# Mutational analysis of a minibinder for an ATP-dependent zinc protease

The starting design was a 64-residue minibinder, with two helices joined by a loop, lying against strands and loops of an ATP-dependent zinc protease from a Candidatus Saccharibacteria bacterium. All structures and binding outcomes described here were predicted by computation, not measured.

Target sequence, possibly a single domain: MAKYKSIIGRFEPTTFPQHLLSDVPAKIDTGASISSIHAVDVREEKRNNKTVLRFTLLGSHASYDYCRDIEIEKYSKKTIENSFGHSEKRYMVTLKVKVANKVFNAKFTLADRSKKAFPILLGREMLSRRFIVDTSINNVNRKYLEARMPRVLKEDLDED

Starting binder: MKTSEELVRLYAKLPKDEFEKVFNGKDEISLEQTAKVMKKVRKLNEEFEREYKKAKAREAAEAQ

The two are predicted to dock like this:
Amino acid sequence: MAKYKSIIGRFEPTTFPQHLLSDVPAKIDTGASISSIHAVDVREEKRNNKTVLRFTLLGSHASYDYCRDIEIEKYSKKTIENSFGHSEKRYMVTLKVKVANKVFNAKFTLADRSKKAFPILLGREMLSRRFIVDTSINNVNRKYLEARMPRVLKEDLDED
Amino acid sequence: MKTSEELVRLYAKLPKDEFEKVFNGKDEISLEQTAKVMKKVRKLNEEFEREYKKAKAREAAEAQ
Repeated sequence: MAKYKSIIGRFEPTTFPQHLLSDVPAKIDTGASISSIHAVDVREEKRNNKTVLRFTLLGSHASYDYCRDIEIEKYSKKTIENSFGHSEKRYMVTLKVKVANKVFNAKFTLADRSKKAFPILLGREMLSRRFIVDTSINNVNRKYLEARMPRVLKEDLDED
Repeated sequence: MKTSEELVRLYAKLPKDEFEKVFNGKDEISLEQTAKVMKKVRKLNEEFEREYKKAKAREAAEAQ
């Protein structure tokens, strides 16, 4: 079984096979408990006698020209309060994702990441028991990373 | 509904059923299962990209 940990870099391509999204760049963040993924137009809709969550996954993110309109029946809705007392409602979904040689279920909060260097942040929930992170390794498209290196360095300082 | 939008909805459903059967309630699949499923997904993605590109080109021409 997948009991062995794979070595991955600080930046990894991801694939979402159920949504035909391949090689989407992601940043590994061991400081985050749950992964996040860029989504826009997030709304609940009635479908027959059920409520579904609709959203455009990766949509208008400047670094990646993907657009997938998605419906999901199983999701969570949470109110998140930041350290300044402001609150934000976030939806959380489970997506099947491929990272390196593994395909598995992972939880993602849906967030507007349009101003972030990476459309995807991969957190501890999916990293645990699966991966060892070597921060010296960069496995995403080199041109993508070079264009974003100043923002990546700035984000590192802000997160620290 | 535009043909391109119908294609997105169709191809979003096709791999879902396959993965639910393979996962069978588990959170992760084996390396062997991964290879088999990703081969199927790759074929579906190639087919989708061809049909989507054709649909978008036709839609652009019709918008003139």

The binder's loop formed backbone hydrogen bonds with target V103 and N105, while its helices lay over target P17, Q18, L20 and K96. Each mutant was made from, and compared with, the best design so far, termed the parent. Mutations always refer to the binder.

## 1. K26Y

Loop residue K26 grazed target N105. Introducing K26Y was predicted to impair binding. The mutant could not be placed reliably, and so marginal an original contact did not explain the loss.

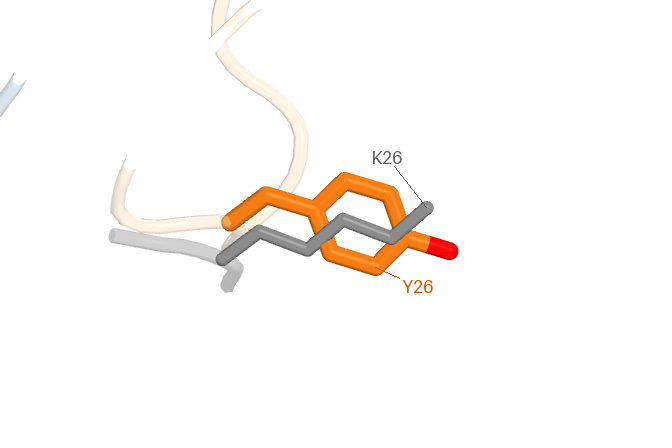
K26Y, with no target residue near enough to draw; close-ups show old side chains in gray, new ones in orange and target residues in blue. Here and below, any dashes link polar atoms that lie close in one sampled model; a bond that most other predictions lack is treated as absent in the text.

## 2. E28G

E28, in the loop, formed salt bridges with target K102 and R130 and lay against target F104. Per the model, E28G probably lowered affinity. No dependable pose emerged, but glycine removes the charge and may have loosened the loop.

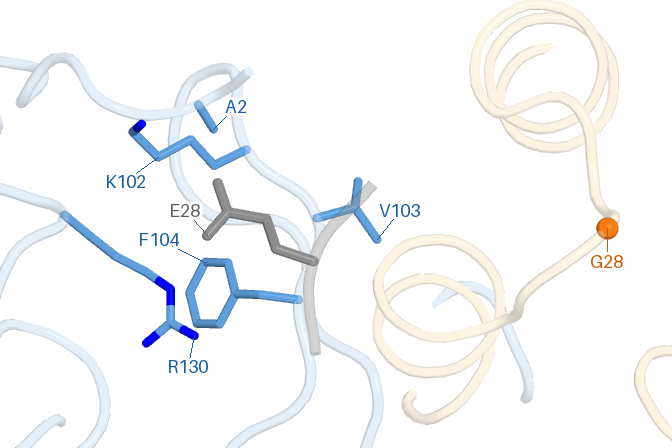
E28G overlaid on the parent's pose, near target K102, F104 and R130.

## 3. P15K

P15, in the first helix, rested against target Q18. The predicted consequence of P15K was weakened binding. The mutant's placement was uncertain, leaving the cause unresolved.

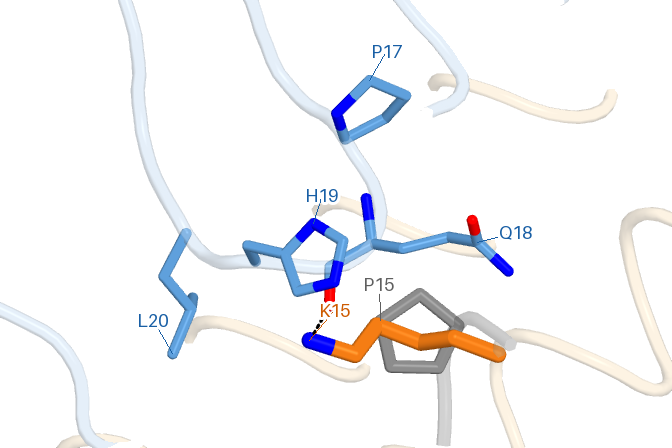
P15K beside target P17, Q18, H19 and L20.

## 4. D27T

Loop residue D27 hydrogen-bonded to target N105, both between backbones and through an additional bond. With D27T introduced, the computed verdict was impairment. No reliable complex was obtained; a β-branched threonine may have suited the loop's shape poorly.

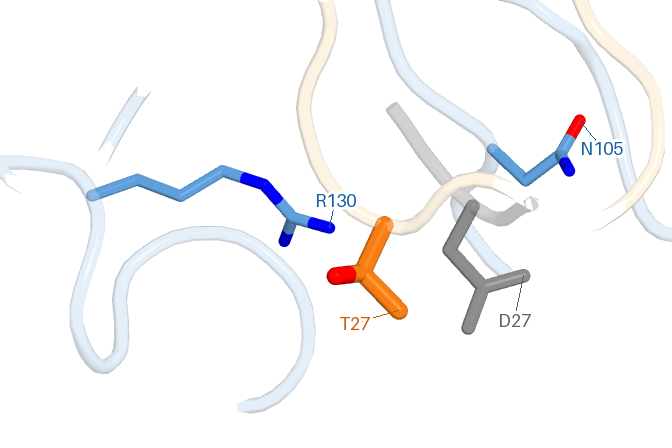
D27T overlaid on the parent's pose, near target N105 and R130.

## 5. E28M

This mutation also replaced E28, the partner of target K102, F104 and R130. The model indicated that E28M probably reduced affinity. The pose was again uncertain. Methionine retains length but, like glycine, lacks charge, suggesting that the carboxylate mattered.

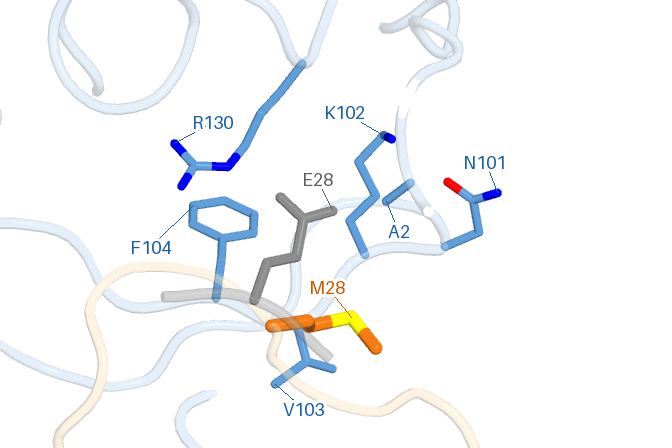
E28M overlaid on the parent's pose, near target K102, F104 and R130.

## 6. P15K + N45Q

P15 touched target Q18, and N45, in the second helix, touched target L20. The predicted result of P15K + N45Q was greatly strengthened binding, and this mutant became the parent.

K15 only brushed target Q18, Q45 retained target L20, and binder R9 settled against target R47. Binder D27 lost its additional bond to target N105, and binder F48 left target R68. The longer glutamine may have fitted better, but N45Q was never tested alone and P15K alone had been unfavorable, so the gain could be assigned only to the pair.

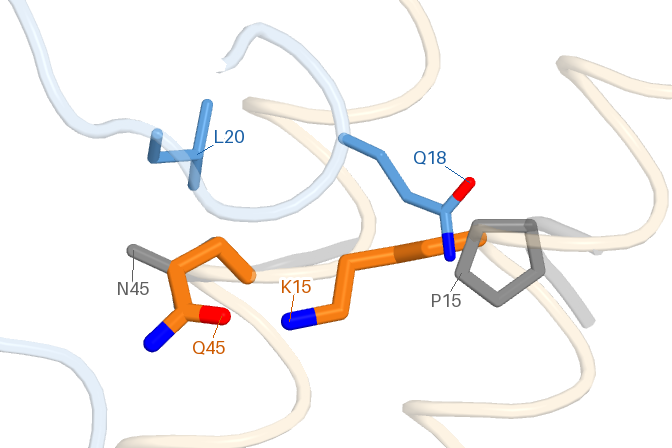
P15K + N45Q near target Q18 and L20, with the old binder overlaid on the new pose.

## 7. E5M + K15Q

In the first helix, E5 formed a salt bridge with target R54, and K15 skimmed target Q18. Introducing E5M + K15Q was predicted to impair binding severely. No trustworthy pose resulted. Loss of the salt bridge was a plausible cause, although the mutations were not separated.

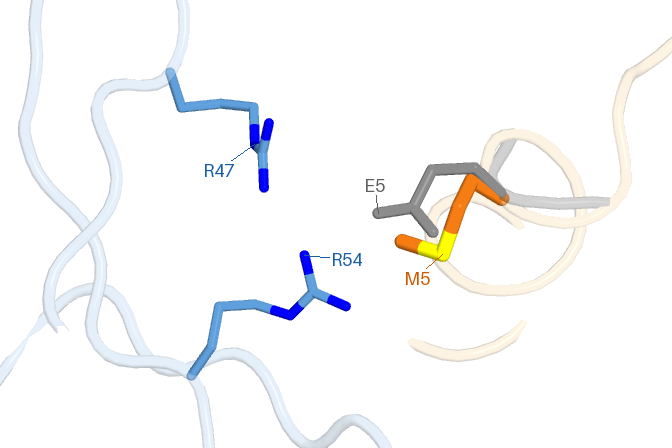
E5M overlaid on the parent's pose, near target R47 and R54.

## 8. V8K

V8, in the first helix, scarcely reached target D69. Per the model, V8K probably boosted affinity, and it was carried forward. K8 formed a salt bridge with target D69, and binder E28 gained one with target R130. A long, positive side chain presumably suited the acidic neighbor better than valine did.

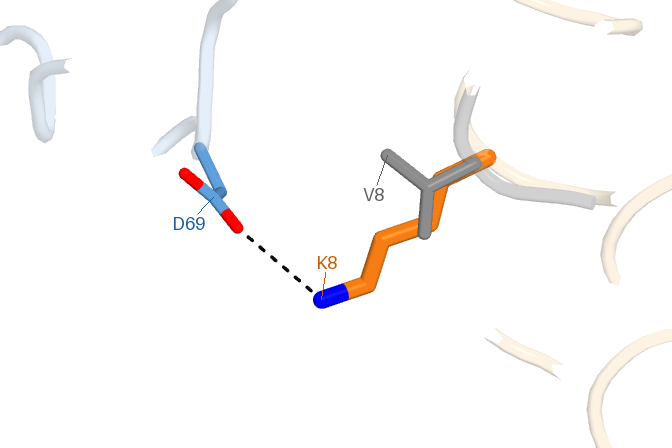
V8K beside target D69.

## 9. Y52F + K53E

Y52 and K53, in the second helix, had no persistent contact with the target. The expected consequence of Y52F + K53E was essentially preserved binding, and the parent was retained. Both replacements stayed clear of the interface, which probably explained the tolerance. A salt bridge gained between binder E28 and target K102 brought no evident benefit.

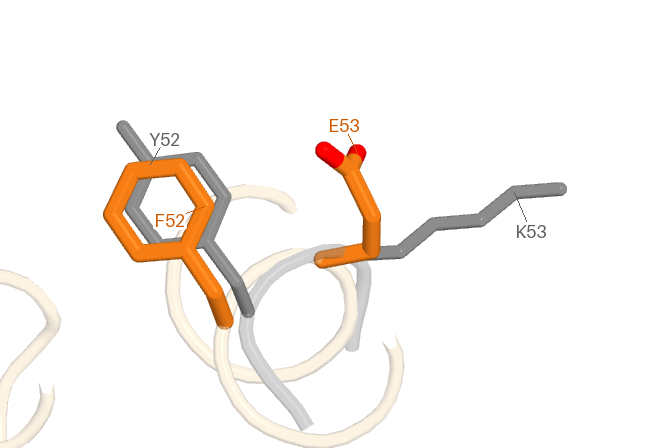
Y52F + K53E, with no target residue near enough to draw.

## 10. T34Y

T34, in the second helix, lay against target V103. With T34Y introduced, the computed verdict was improvement, and the mutant became the parent.

Y34 kept target V103 and also reached target P17 and K98. Its ring probably covered nonpolar surface beyond the reach of threonine. This apparently outweighed the loss of binder D27's salt bridge with target R130 and binder V41's contact with target L20.

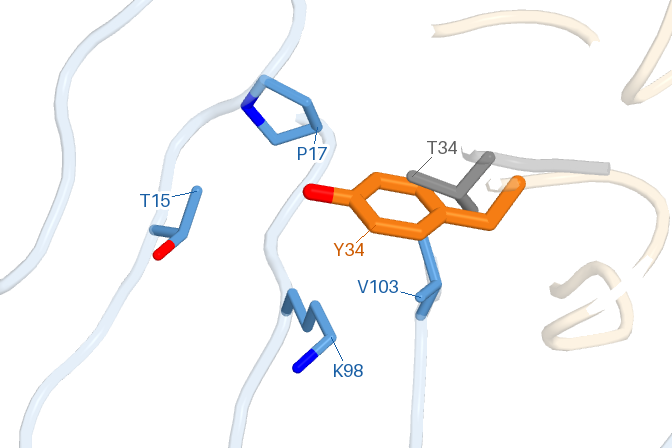
T34Y among target T15, P17, K98 and V103.

## 11. F19I

F19, in the first helix, nestled against target P17, Q18 and K96. According to the model, F19I probably lowered affinity. I19 touched the same residues, while binder K16 gained a hydrogen bond to target Q18 and binder D27 regained target R130. The contacts therefore did not explain the loss, although a flat ring may have filled the site better.

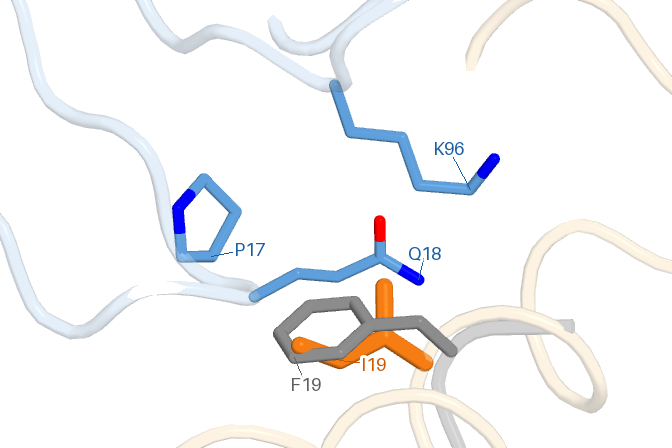
F19I against target P17, Q18 and K96.

## 12. K16Y + E49I

K16, in the first helix, leaned on target Q18; E49, in the second, had no lasting partner. The predicted effect of K16Y + E49I was weakened binding. Y16 only grazed target Q18, I49 remained unengaged, and binder D27 paired with target R130. Poorer packing at position 16 may have been responsible, but neither mutation was tested alone.

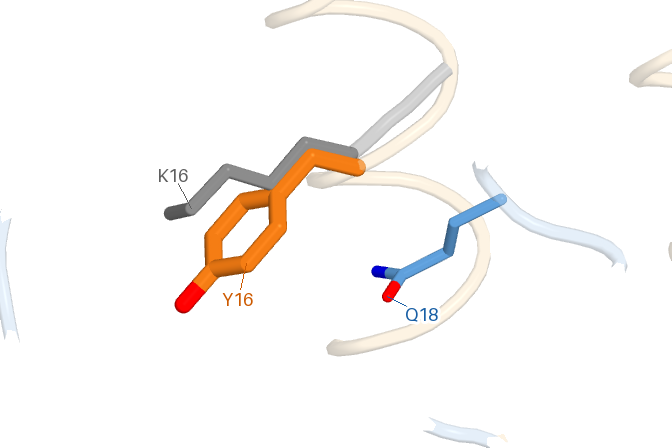
K16Y beside target Q18.

## 13. F23E + E28Q

F23, in the first helix, lay across target K96, F104 and N105, while E28 touched target F104 and paired with target R130. Introducing F23E + E28Q was predicted to impair binding greatly.

E23 exchanged the ring's packing for a salt bridge with target K96, and Q28 kept target F104 but lost target R130. Binder K16 left target Q18, and binder K8 paired with target D69 but approached the like-charged target R54. Both mutations may have contributed, and the new salt bridges evidently did not compensate.

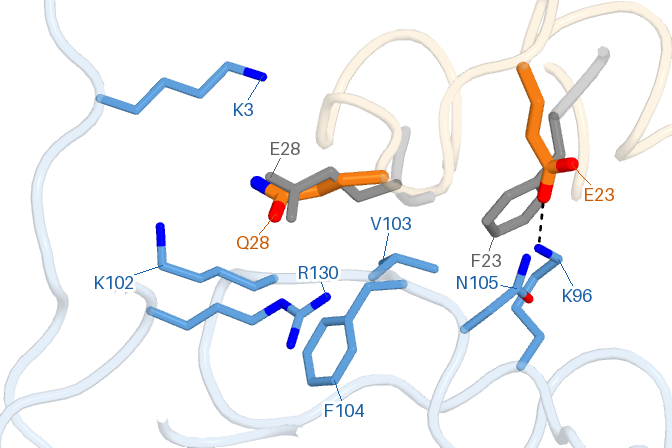
F23E + E28Q near target K96, F104, N105 and R130.

## 14. E49Y

E49, in the second helix, made no sustained target contact. Per the model, E49Y probably left affinity about the same, and it was not adopted. Y49 likewise found no partner, although binder D27 paired with target R130. The position appeared peripheral.

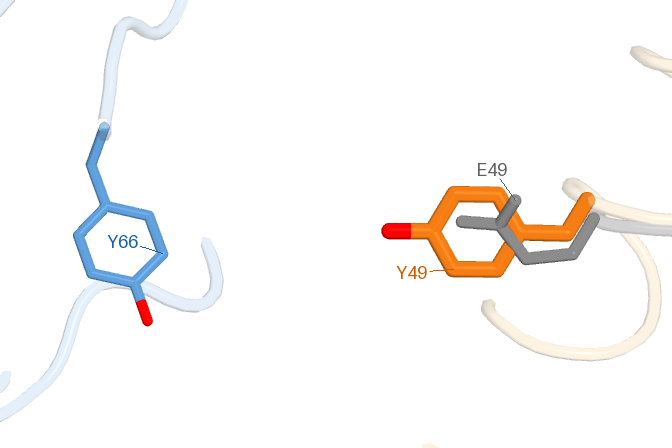
E49Y near target Y66.

## 15. K26Y

In this parent, loop residue K26 made a backbone hydrogen bond to target N105. The computed consequence of K26Y was roughly preserved binding, so the parent stood. Y26 merely brushed target N105, suggesting that the bond contributed little. The same mutation had been unfavorable in the starting design, so its effect apparently depended on the background.

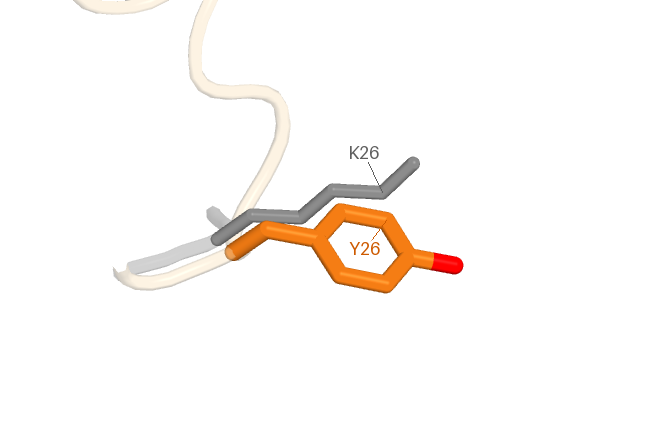
K26Y in the later parent, with no target residue near enough to draw.

## 16. I29A

Loop residue I29 engaged target V103 through both backbone hydrogen bonding and packing. With I29A introduced, the predicted verdict was severe impairment. A29 retained the backbone bond but lost the packing, and binder K16 left target Q18. Backbone pairing thus seemed insufficient without a substantial hydrophobic side chain.

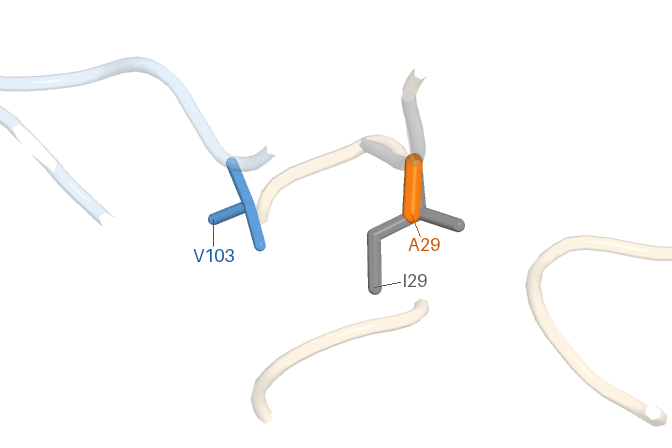
I29A beside target V103.

## 17. F23H

F23 covered target K96, F104 and N105. The model indicated that F23H probably lowered affinity. H23 hydrogen-bonded to target K96 but lost the packing. Nearby, binder D27 lost its backbone bond with target N105, and binder E28 left target F104, despite salt bridges gained elsewhere. The smaller, polar ring seemed unable to hold the adjoining loop in place.

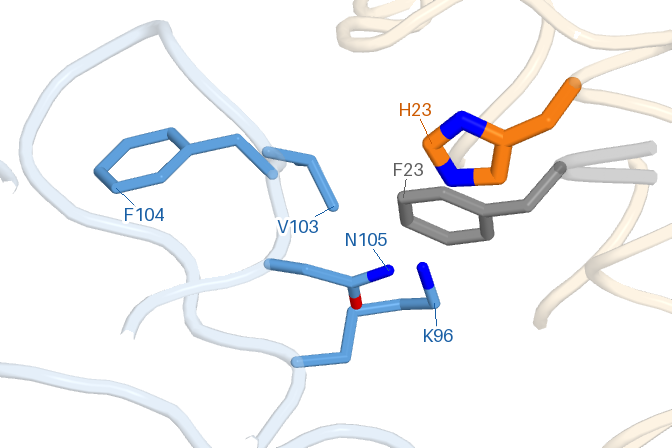
F23H among target K96, V103, F104 and N105.

## 18. F23H + F48M

F23 contacted target K96, F104 and N105, whereas F48, in the second helix, had no regular partner. The predicted consequence of F23H + F48M was greatly weakened binding. H23 again bonded to target K96, with the same losses along the loop, and M48 touched target Y66. The decline exceeded that of F23H alone, implying a further cost from F48M that its new contact did not explain.

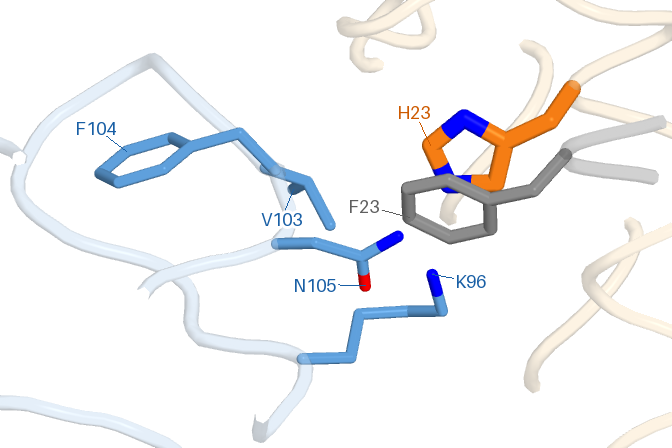
F23H in the double mutant, among target K96, V103, F104 and N105.

## The final design and the preferences of the target

The best design was mutant 10, carrying V8K + P15K + T34Y + N45Q. It had a confidently modelled interface and was predicted to bind far better than the starting design.

Final binder: MKTSEELKRLYAKLKKDEFEKVFNGKDEISLEQYAKVMKKVRKLQEEFEREYKKAKAREAAEAQ

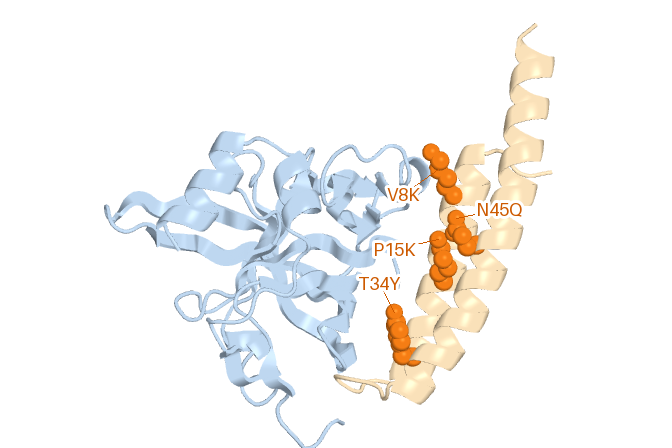
The final complex, with the target in pale blue, the binder in pale orange and mutated side chains as orange spheres.

The predictions favored a hydrophobic center on the binder: F19 against target P17, Q18 and K96; F23 across target K96, F104 and N105; I29 against target V103; and Y34 spanning target P17, K98 and V103. In the loop, they favored D27 and I29 pairing with the target backbone, and an acidic E28 facing target R130.

At the edges, the binder's K15 and Q45 were favored as a pair, as was K8, although its salt bridge with target D69 did not persist in the final model. Binder positions 49, 52 and 53 appeared to offer little leverage. The changes to avoid, according to the predictions, were shrinking binder residue 19 or 29, removing the charge at 28, and trading the phenylalanine at 23 for a polar side chain, even one able to bond with target K96.